The surface that this binder covered on the PadR family transcriptional regulator of Halosegnis longus was mostly helical, with a stretch of loop at one edge. Alanines, leucines and an isoleucine offered nonpolar patches among histidines and charged side chains. All structures and binding effects described here were inferred by computation, and none was measured.

Target sequence: MTAPADTELTRFQLHLLATVADTPAKGTAIQTQLETQYGSLGHARIYQNLDSLVEAGYVEKRPLDGRTNQYRLTDAGHEILAQEASFLIRYTTLEHPSEATRDDAADS

The starting design was a three-helix minibinder of 79 residues: MAAAFAADSREARAELERALEELIDKSRRGEPLSREEIERFERLSRYFLRIARENGNENADYLAMLLRVVFRPAIRKQR

Folding the sequences together gives this model.
């Protein structure tokens, strides 16, 4: 059950995983989409990390034709993203900007 | 939700946490979310993210990305 997820996936790897979840696609399309937010990333970095996510069981690589692969999220990968979201929600502080009651005891 | 403001943001957080836990449980059981569950999750996510952004929470944009995609693989043909 325990994937090496909590401490071994970098934020970059989580963004890559989320990009695959949004648009299951060829690696080049995934790279293009991710570079919209990160700037130039280099082909090797993208594919090395995609291969790592495939080995971890979070991404499925499927042949699209003779020379290209399509990537899509597995159920385990989807669960990792949901767990990360749940963690952030739990620790997100929400306060009304109008100086309503502030509770600093749960800060950080 | 119901005309709620800052005081209701705690409730929105709790509801979103429960929705994510249910999503995780269903994923482990191999069950997809229903369309109604997905729509409710989307509404809760938008409300929570709006409040988080208004509070200047530095993780709000990252959380927005996560929430946008966690339920997308569960959207399938309904027929």
């Amino acid at each position: 059950m325990t994937a090496p997820a909590d401490t071994e996936l970098t934020r970059f790897q989580l963004h890559l995983l989320a990009t695959v979840a949004d648009t299951p696609a060829k690696g080049t399309a995934i790279q293009t989409q991710l570079e919209t937010q990160y700037g130039s990333l280099g082909h090797a970095r993208i594919y090395q990390n995609l291969d790592s996510l495939v080995e971890a069981g979070y991404v499925e690589k499927r042949p699209l034709d003779g020379r290209t692969n399509q990537y899509r999220l597995t159920d385990a990968g989807h669960e990792i993203l949901a767990q990360e979201a749940s963690f952030l929600i739990r620790y997100t502080t929400l306060e009304h900007p109008s100086e309503a009651t502030r509770d600093d005891a749960a800060d950080s | 939700m119901a005309a709620a403001f800052a005081a209701d943001s705690r409730e929105a957080r709790a509801e979103l946490e429960r929705a994510l836990e249910e999503l995780i449980d269903k994923s482990r059981r191999g069950e997809p979310l229903s369309r109604e569950e997905i729509e409710r999750f989307e509404r809760l996510s938008r409300y929570f993210l709006r409040i988080a952004r208004e509070n200047g929470n530095e993780n709000a944009d990252y959380l927005a990305m996560l929430l946008r995609v966690v339920f997308r693989p569960a959207i399938r043909k309904q027929r």

Each round introduced mutations into the running best, initially this starting binder.

Round 1 combined Y62F and P73R, both in the binder's third helix, and was predicted to be very helpful. Losing the hydroxyl at position 62 removed a hydrogen bond to target E84, but the ring stayed against target H15 and L88 and now met L14. Arginine kept proline's packing on target H78, adding a hydrogen bond to it and a salt bridge to target D75. Either the nonpolar fit or the charge pair could explain the gain, and both mutations were carried forward.

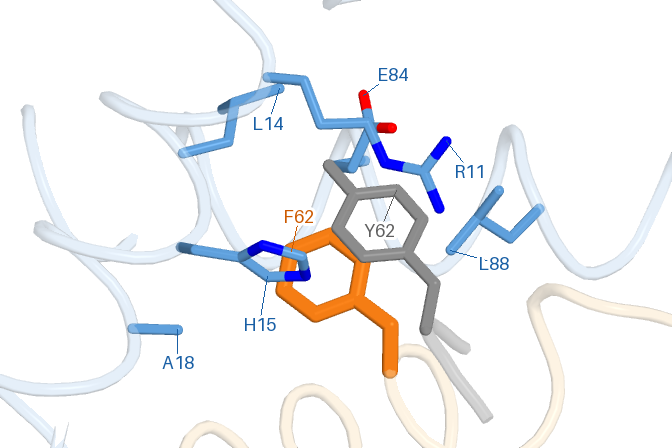
Y62F beside target L14, H15, E84 and L88, with the old side chain gray, the new one orange and target residues blue. Here and below, any dashes link polar atoms that lie close in one sampled model; only those that persist from model to model count as bonds in the text.

In round 2, the second-helix mutations E54T and N55T were predicted to be harmless. Binder T54 only grazed target P97, while T55 rested on target L94 and E95, in a loop that asparagine had merely brushed. The closer contact brought no advantage, and this pair, like every pair that failed to help, was dropped.

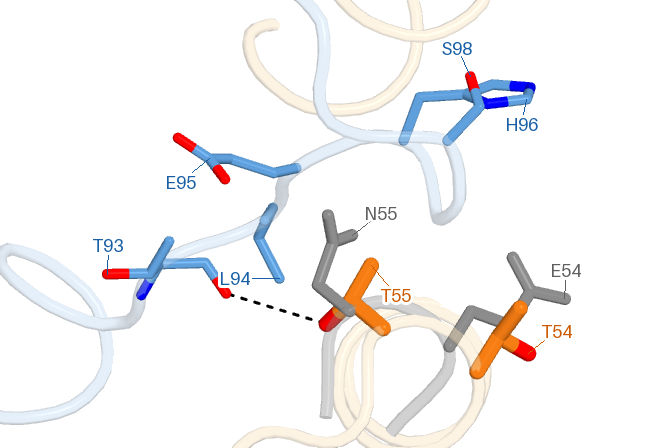
N55T and E54T near target L94, E95 and H96.

N57F and V69T, in round 3, were expected to make little difference. Phenylalanine in the binder's loop firmed up a faint contact with target T92. Threonine at 69 kept target A21 and traded D22 for A18 and L81, perhaps fitting because it resembles valine in shape.

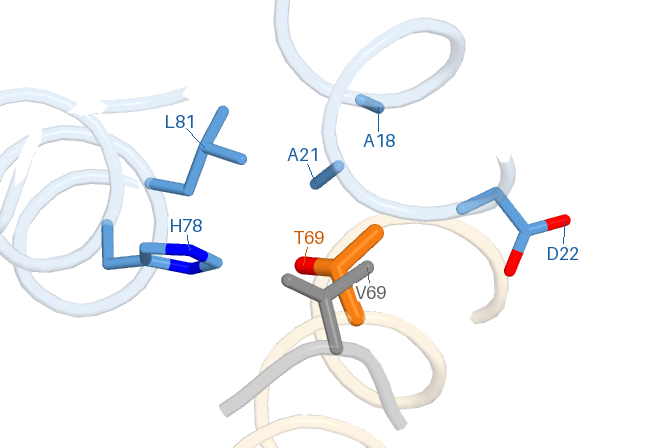
V69T among target A18, A21, D22 and L81.

Round 4 brought F5A and N57S, a pair predicted to be harmless. Alanine gave up the first helix's contact with target P97, and serine skimmed target T92 and T93 as asparagine had. Neither original side chain seemed to contribute much.

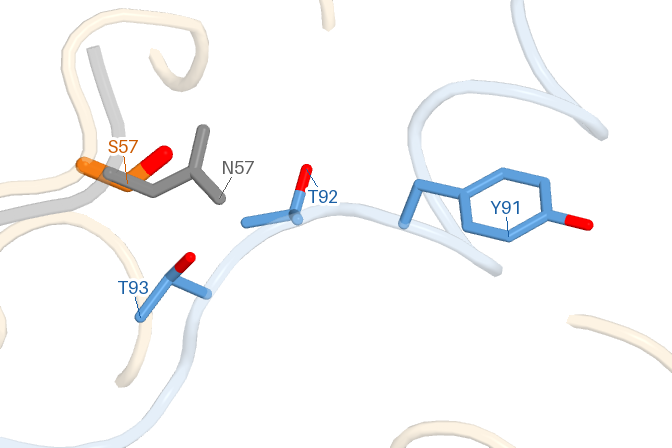
N57S beside target Y91, T92 and T93.

Round 5 paired F5S with L66R and was expected to hurt. Binder L66 had lain against target L81, E84 and A85. Arginine formed a salt bridge with target E84 and a hydrogen bond with H15, but binder F62 lost target L14 and L88. Serine lost target P97, as alanine had without cost, so the likelier cause was arginine disturbing the neighboring nonpolar packing.

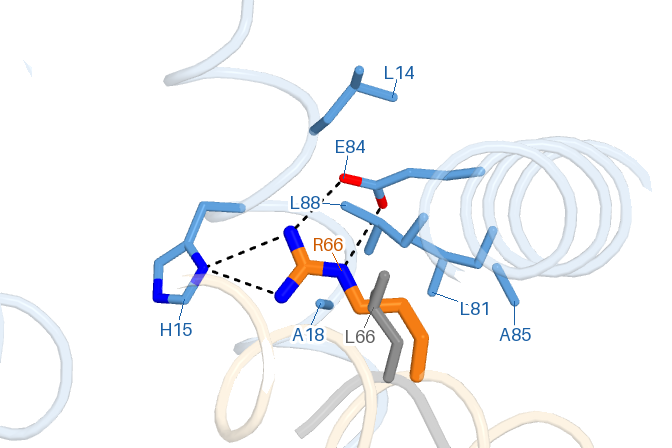
L66R amid target H15, L81, E84, A85 and L88.

For R13A and L20E, in round 6, the prediction was neutral. Shortening binder R13 exchanged packing on target I89 and a hydrogen bond to the R90 backbone for contact with T93. Glutamate replaced leucine's packing on target A85 and S86 with a hydrogen bond to S86. This side of the first helix appeared adaptable.

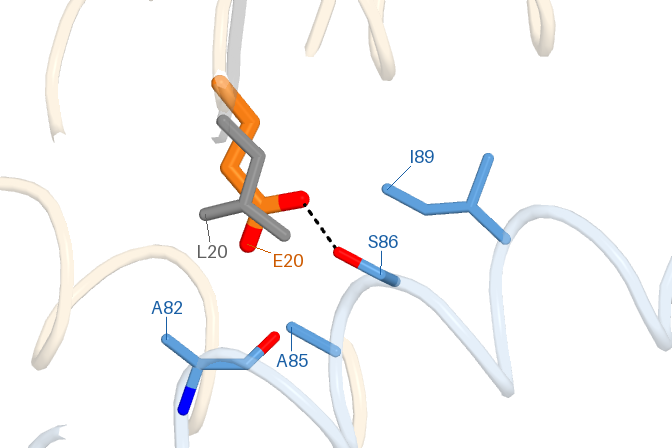
L20E facing target A85, S86 and I89.

F62N and R72H were tried in round 7 and predicted to be harmful. Asparagine hydrogen-bonded to target H15 but lacked the ring's contacts with L14 and L88. Histidine, shorter than arginine and usually uncharged, lost the salt bridge and backbone hydrogen bond to target D22. Either mutation could have been responsible.

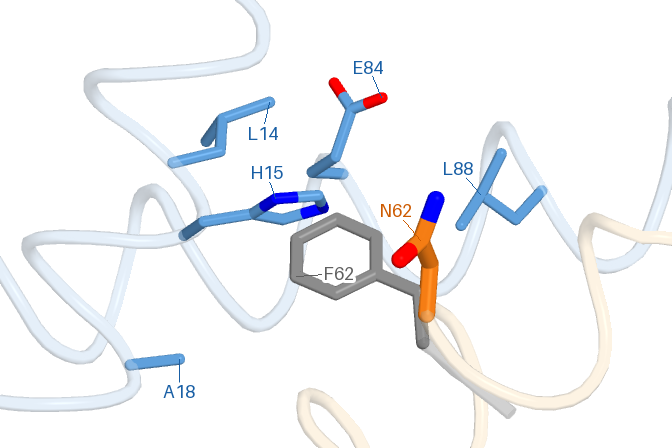
F62N beside target L14, H15 and L88.

Round 8, with E17F and F48Q, was expected neither to help nor to hurt. The new ring in the first helix lay across target S86, I89 and R90, which glutamate had hardly reached. In the second helix, glutamine gave up target I89 and T92 for L94. Gain and loss may have cancelled.

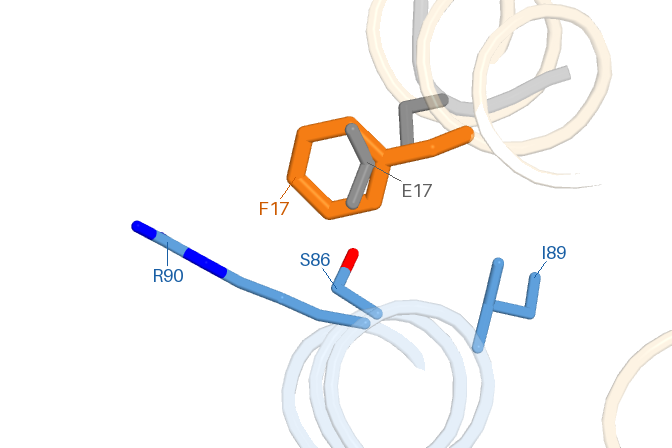
E17F against target S86, I89 and R90.

In round 9, R28Q and V70K were predicted to be very harmful. Binder R28 had formed a salt bridge with target E79, and binder V70 had sat on target A82. The variant could not be placed reliably, so its contacts were unknown. Burying a lysine's charge against alanine was a plausible cost, as was losing the charge pair.

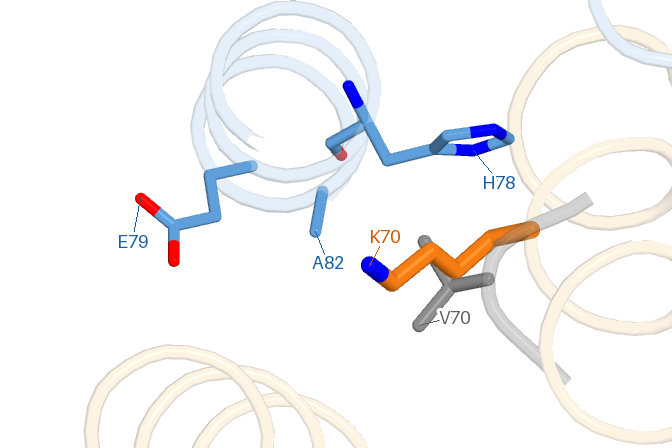
V70K near target H78, E79 and A82.

A3D and R10L followed in round 10 and were predicted to be harmless. Neither first-helix position held a consistent target contact before or after, which probably explained the tolerance for altered charge.

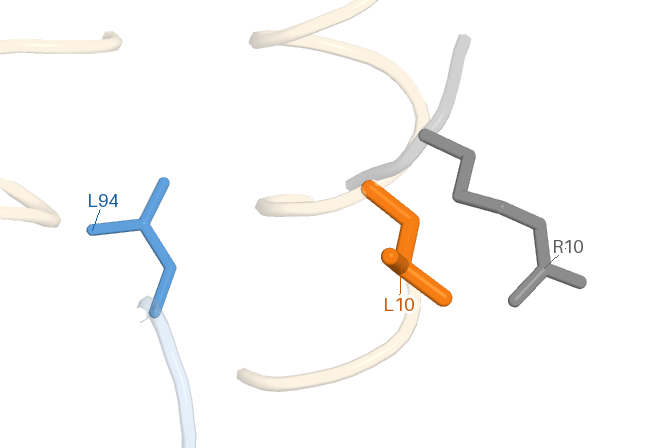
R10L with target L94.

Round 11 joined R13F to L66R and was expected to hurt badly. No dependable binding arrangement emerged. Phenylalanine could not supply arginine's hydrogen bond to the backbone of target R90, and a charge again replaced the leucine facing target L81 and A85. Two setbacks with L66R cast suspicion on it, although it was never tested alone.

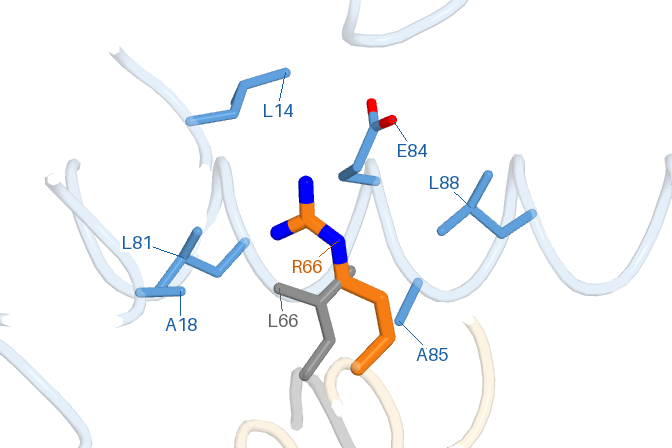
L66R, laid onto the earlier design's pose, near target L81, E84, A85 and L88.

The mutations of round 12, N55W and R73T, were predicted to be harmful. Tryptophan spread along the target loop from L94 to P97, where asparagine had made only light contact. Threonine kept the interactions with target H78 but lost the salt bridge to D75, and binder L66 and V69 also shed contacts. Extra loop coverage apparently could not offset a looser third helix.

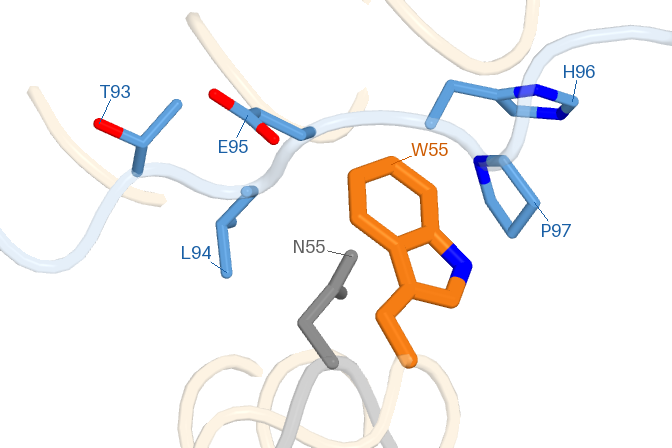
N55W along target L94, E95, H96 and P97.

Round 13 introduced E17V and F62A, which were expected to hurt greatly. Valine packed on target I89 and R90 more than glutamate had, whereas alanine lost target L14 and L88 and scarcely reached H15. Together with round 7, this suggested that the site needed a large nonpolar side chain at binder position 62.

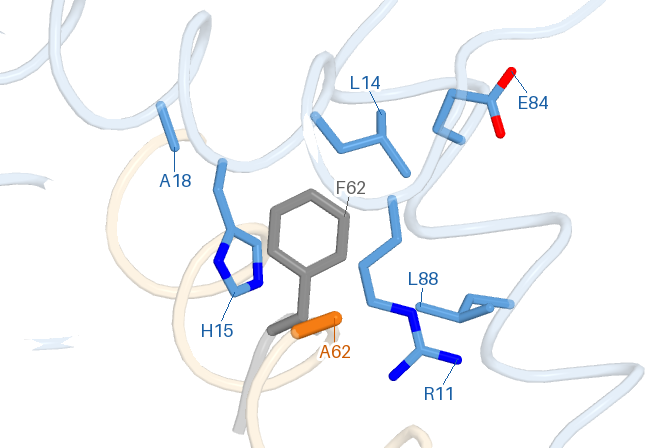
F62A opposite target L14, H15 and L88.

L63H and the reversion R73P, in round 14, were predicted to be very harmful. Binder L63 had nestled among target A85, L88 and I89, a nonpolar patch likely to suit histidine poorly, and proline could not retain arginine's salt bridge to target D75. The variant's placement was too uncertain to show which mattered more.

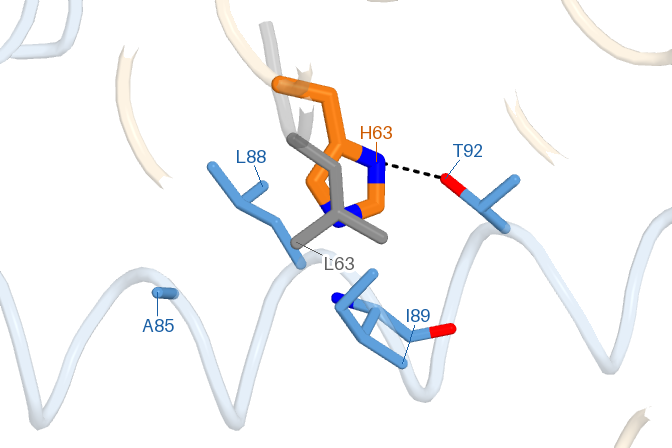
L63H among target A85, L88, I89 and T92.

Round 15 tested F5G and S9P, with no appreciable effect expected. Glycine lost target P97, while proline settled on target L94, which serine had only grazed. Both residues tend to destabilize helices, so the start of the first helix seemed to matter little to the interface.

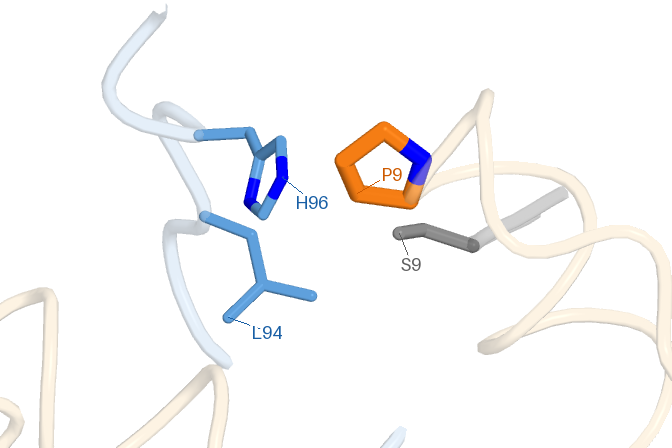
S9P near target L94 and H96.

In round 16, N59D and R68Y were predicted to be harmless. Aspartate turned a hydrogen bond with target R11 into a salt bridge and stayed against L88, while tyrosine forfeited a salt bridge to target D22. The third helix thus gained one charge pair and lost another, possibly an even exchange.

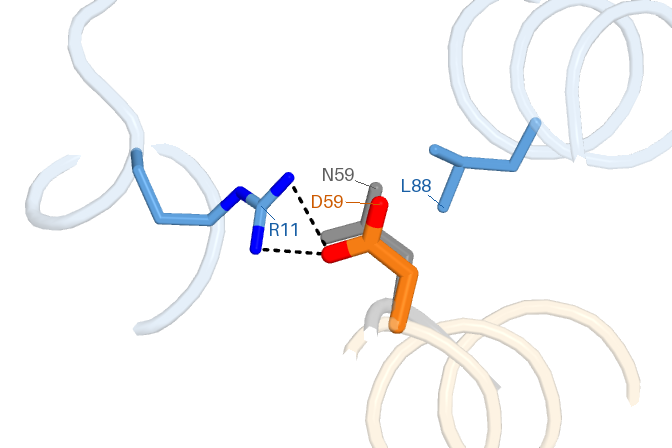
N59D beside target R11 and L88.

Round 17 combined M65Q and V69I in the third helix and was expected to help. Glutamine preserved methionine's packing on target A18 and added a hydrogen bond to D22. Isoleucine, one carbon larger than valine, kept target A21 and D22 and also reached A18 and L81, while binder F62 gained target A18. Fuller packing and the polar bond may both have contributed, and the pair was kept.

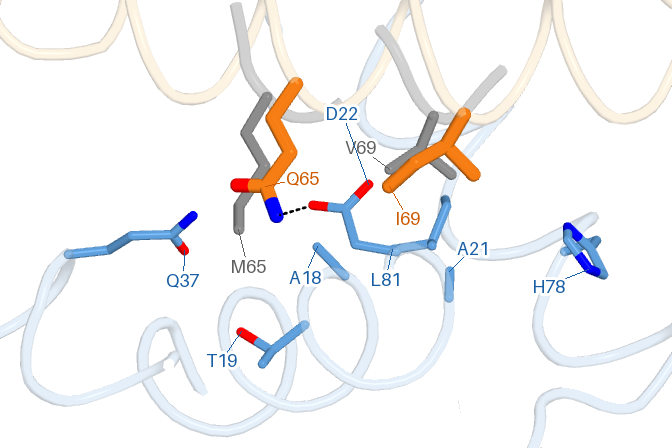
V69I and M65Q beside target A18, A21, D22 and L81.

The best design overall carried Y62F, M65Q, V69I and P73R. It was predicted to be far better than the start, and its interface was modelled with confidence.

Final sequence: MAAAFAADSREARAELERALEELIDKSRRGEPLSREEIERFERLSRYFLRIARENGNENADFLAQLLRIVFRRAIRKQR

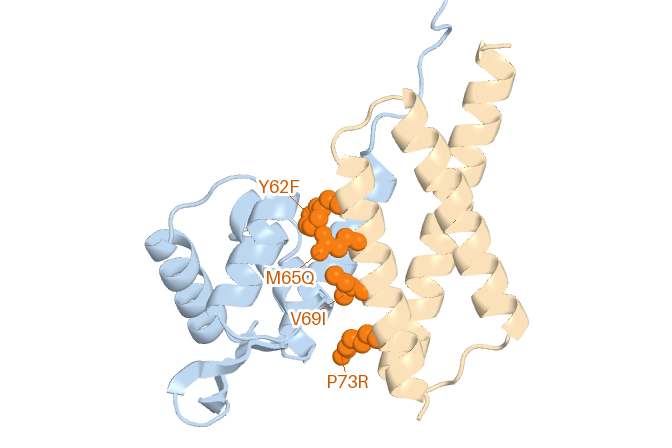
The final complex, with the target pale blue, the binder pale orange and side chains that differ from the start as orange spheres.

Against this target, the predictions favored a third helix with a close-fitting nonpolar face: phenylalanine at 62 against target L14, H15, A18 and L88, leucines at 63 and 66 around target A85, isoleucine at 69 reaching target A18 and L81, and valine at 70 on target A82. Around that face they favored polar partners for the target's acids, with binder Q65 and R72 meeting target D22 and binder R73 meeting target D75. The salt bridge from binder R28 to target E79 may also have mattered.

Because mutations came in pairs, each of these assignments remained an inference. The designs that fared poorly had shrunk the side chain at 62, put charged or polar groups at 63, 66 or 70, or given up arginine at 73. The start of the binder's first helix and its contacts with the target loop tolerated several substitutions, but added packing there brought no predicted gain.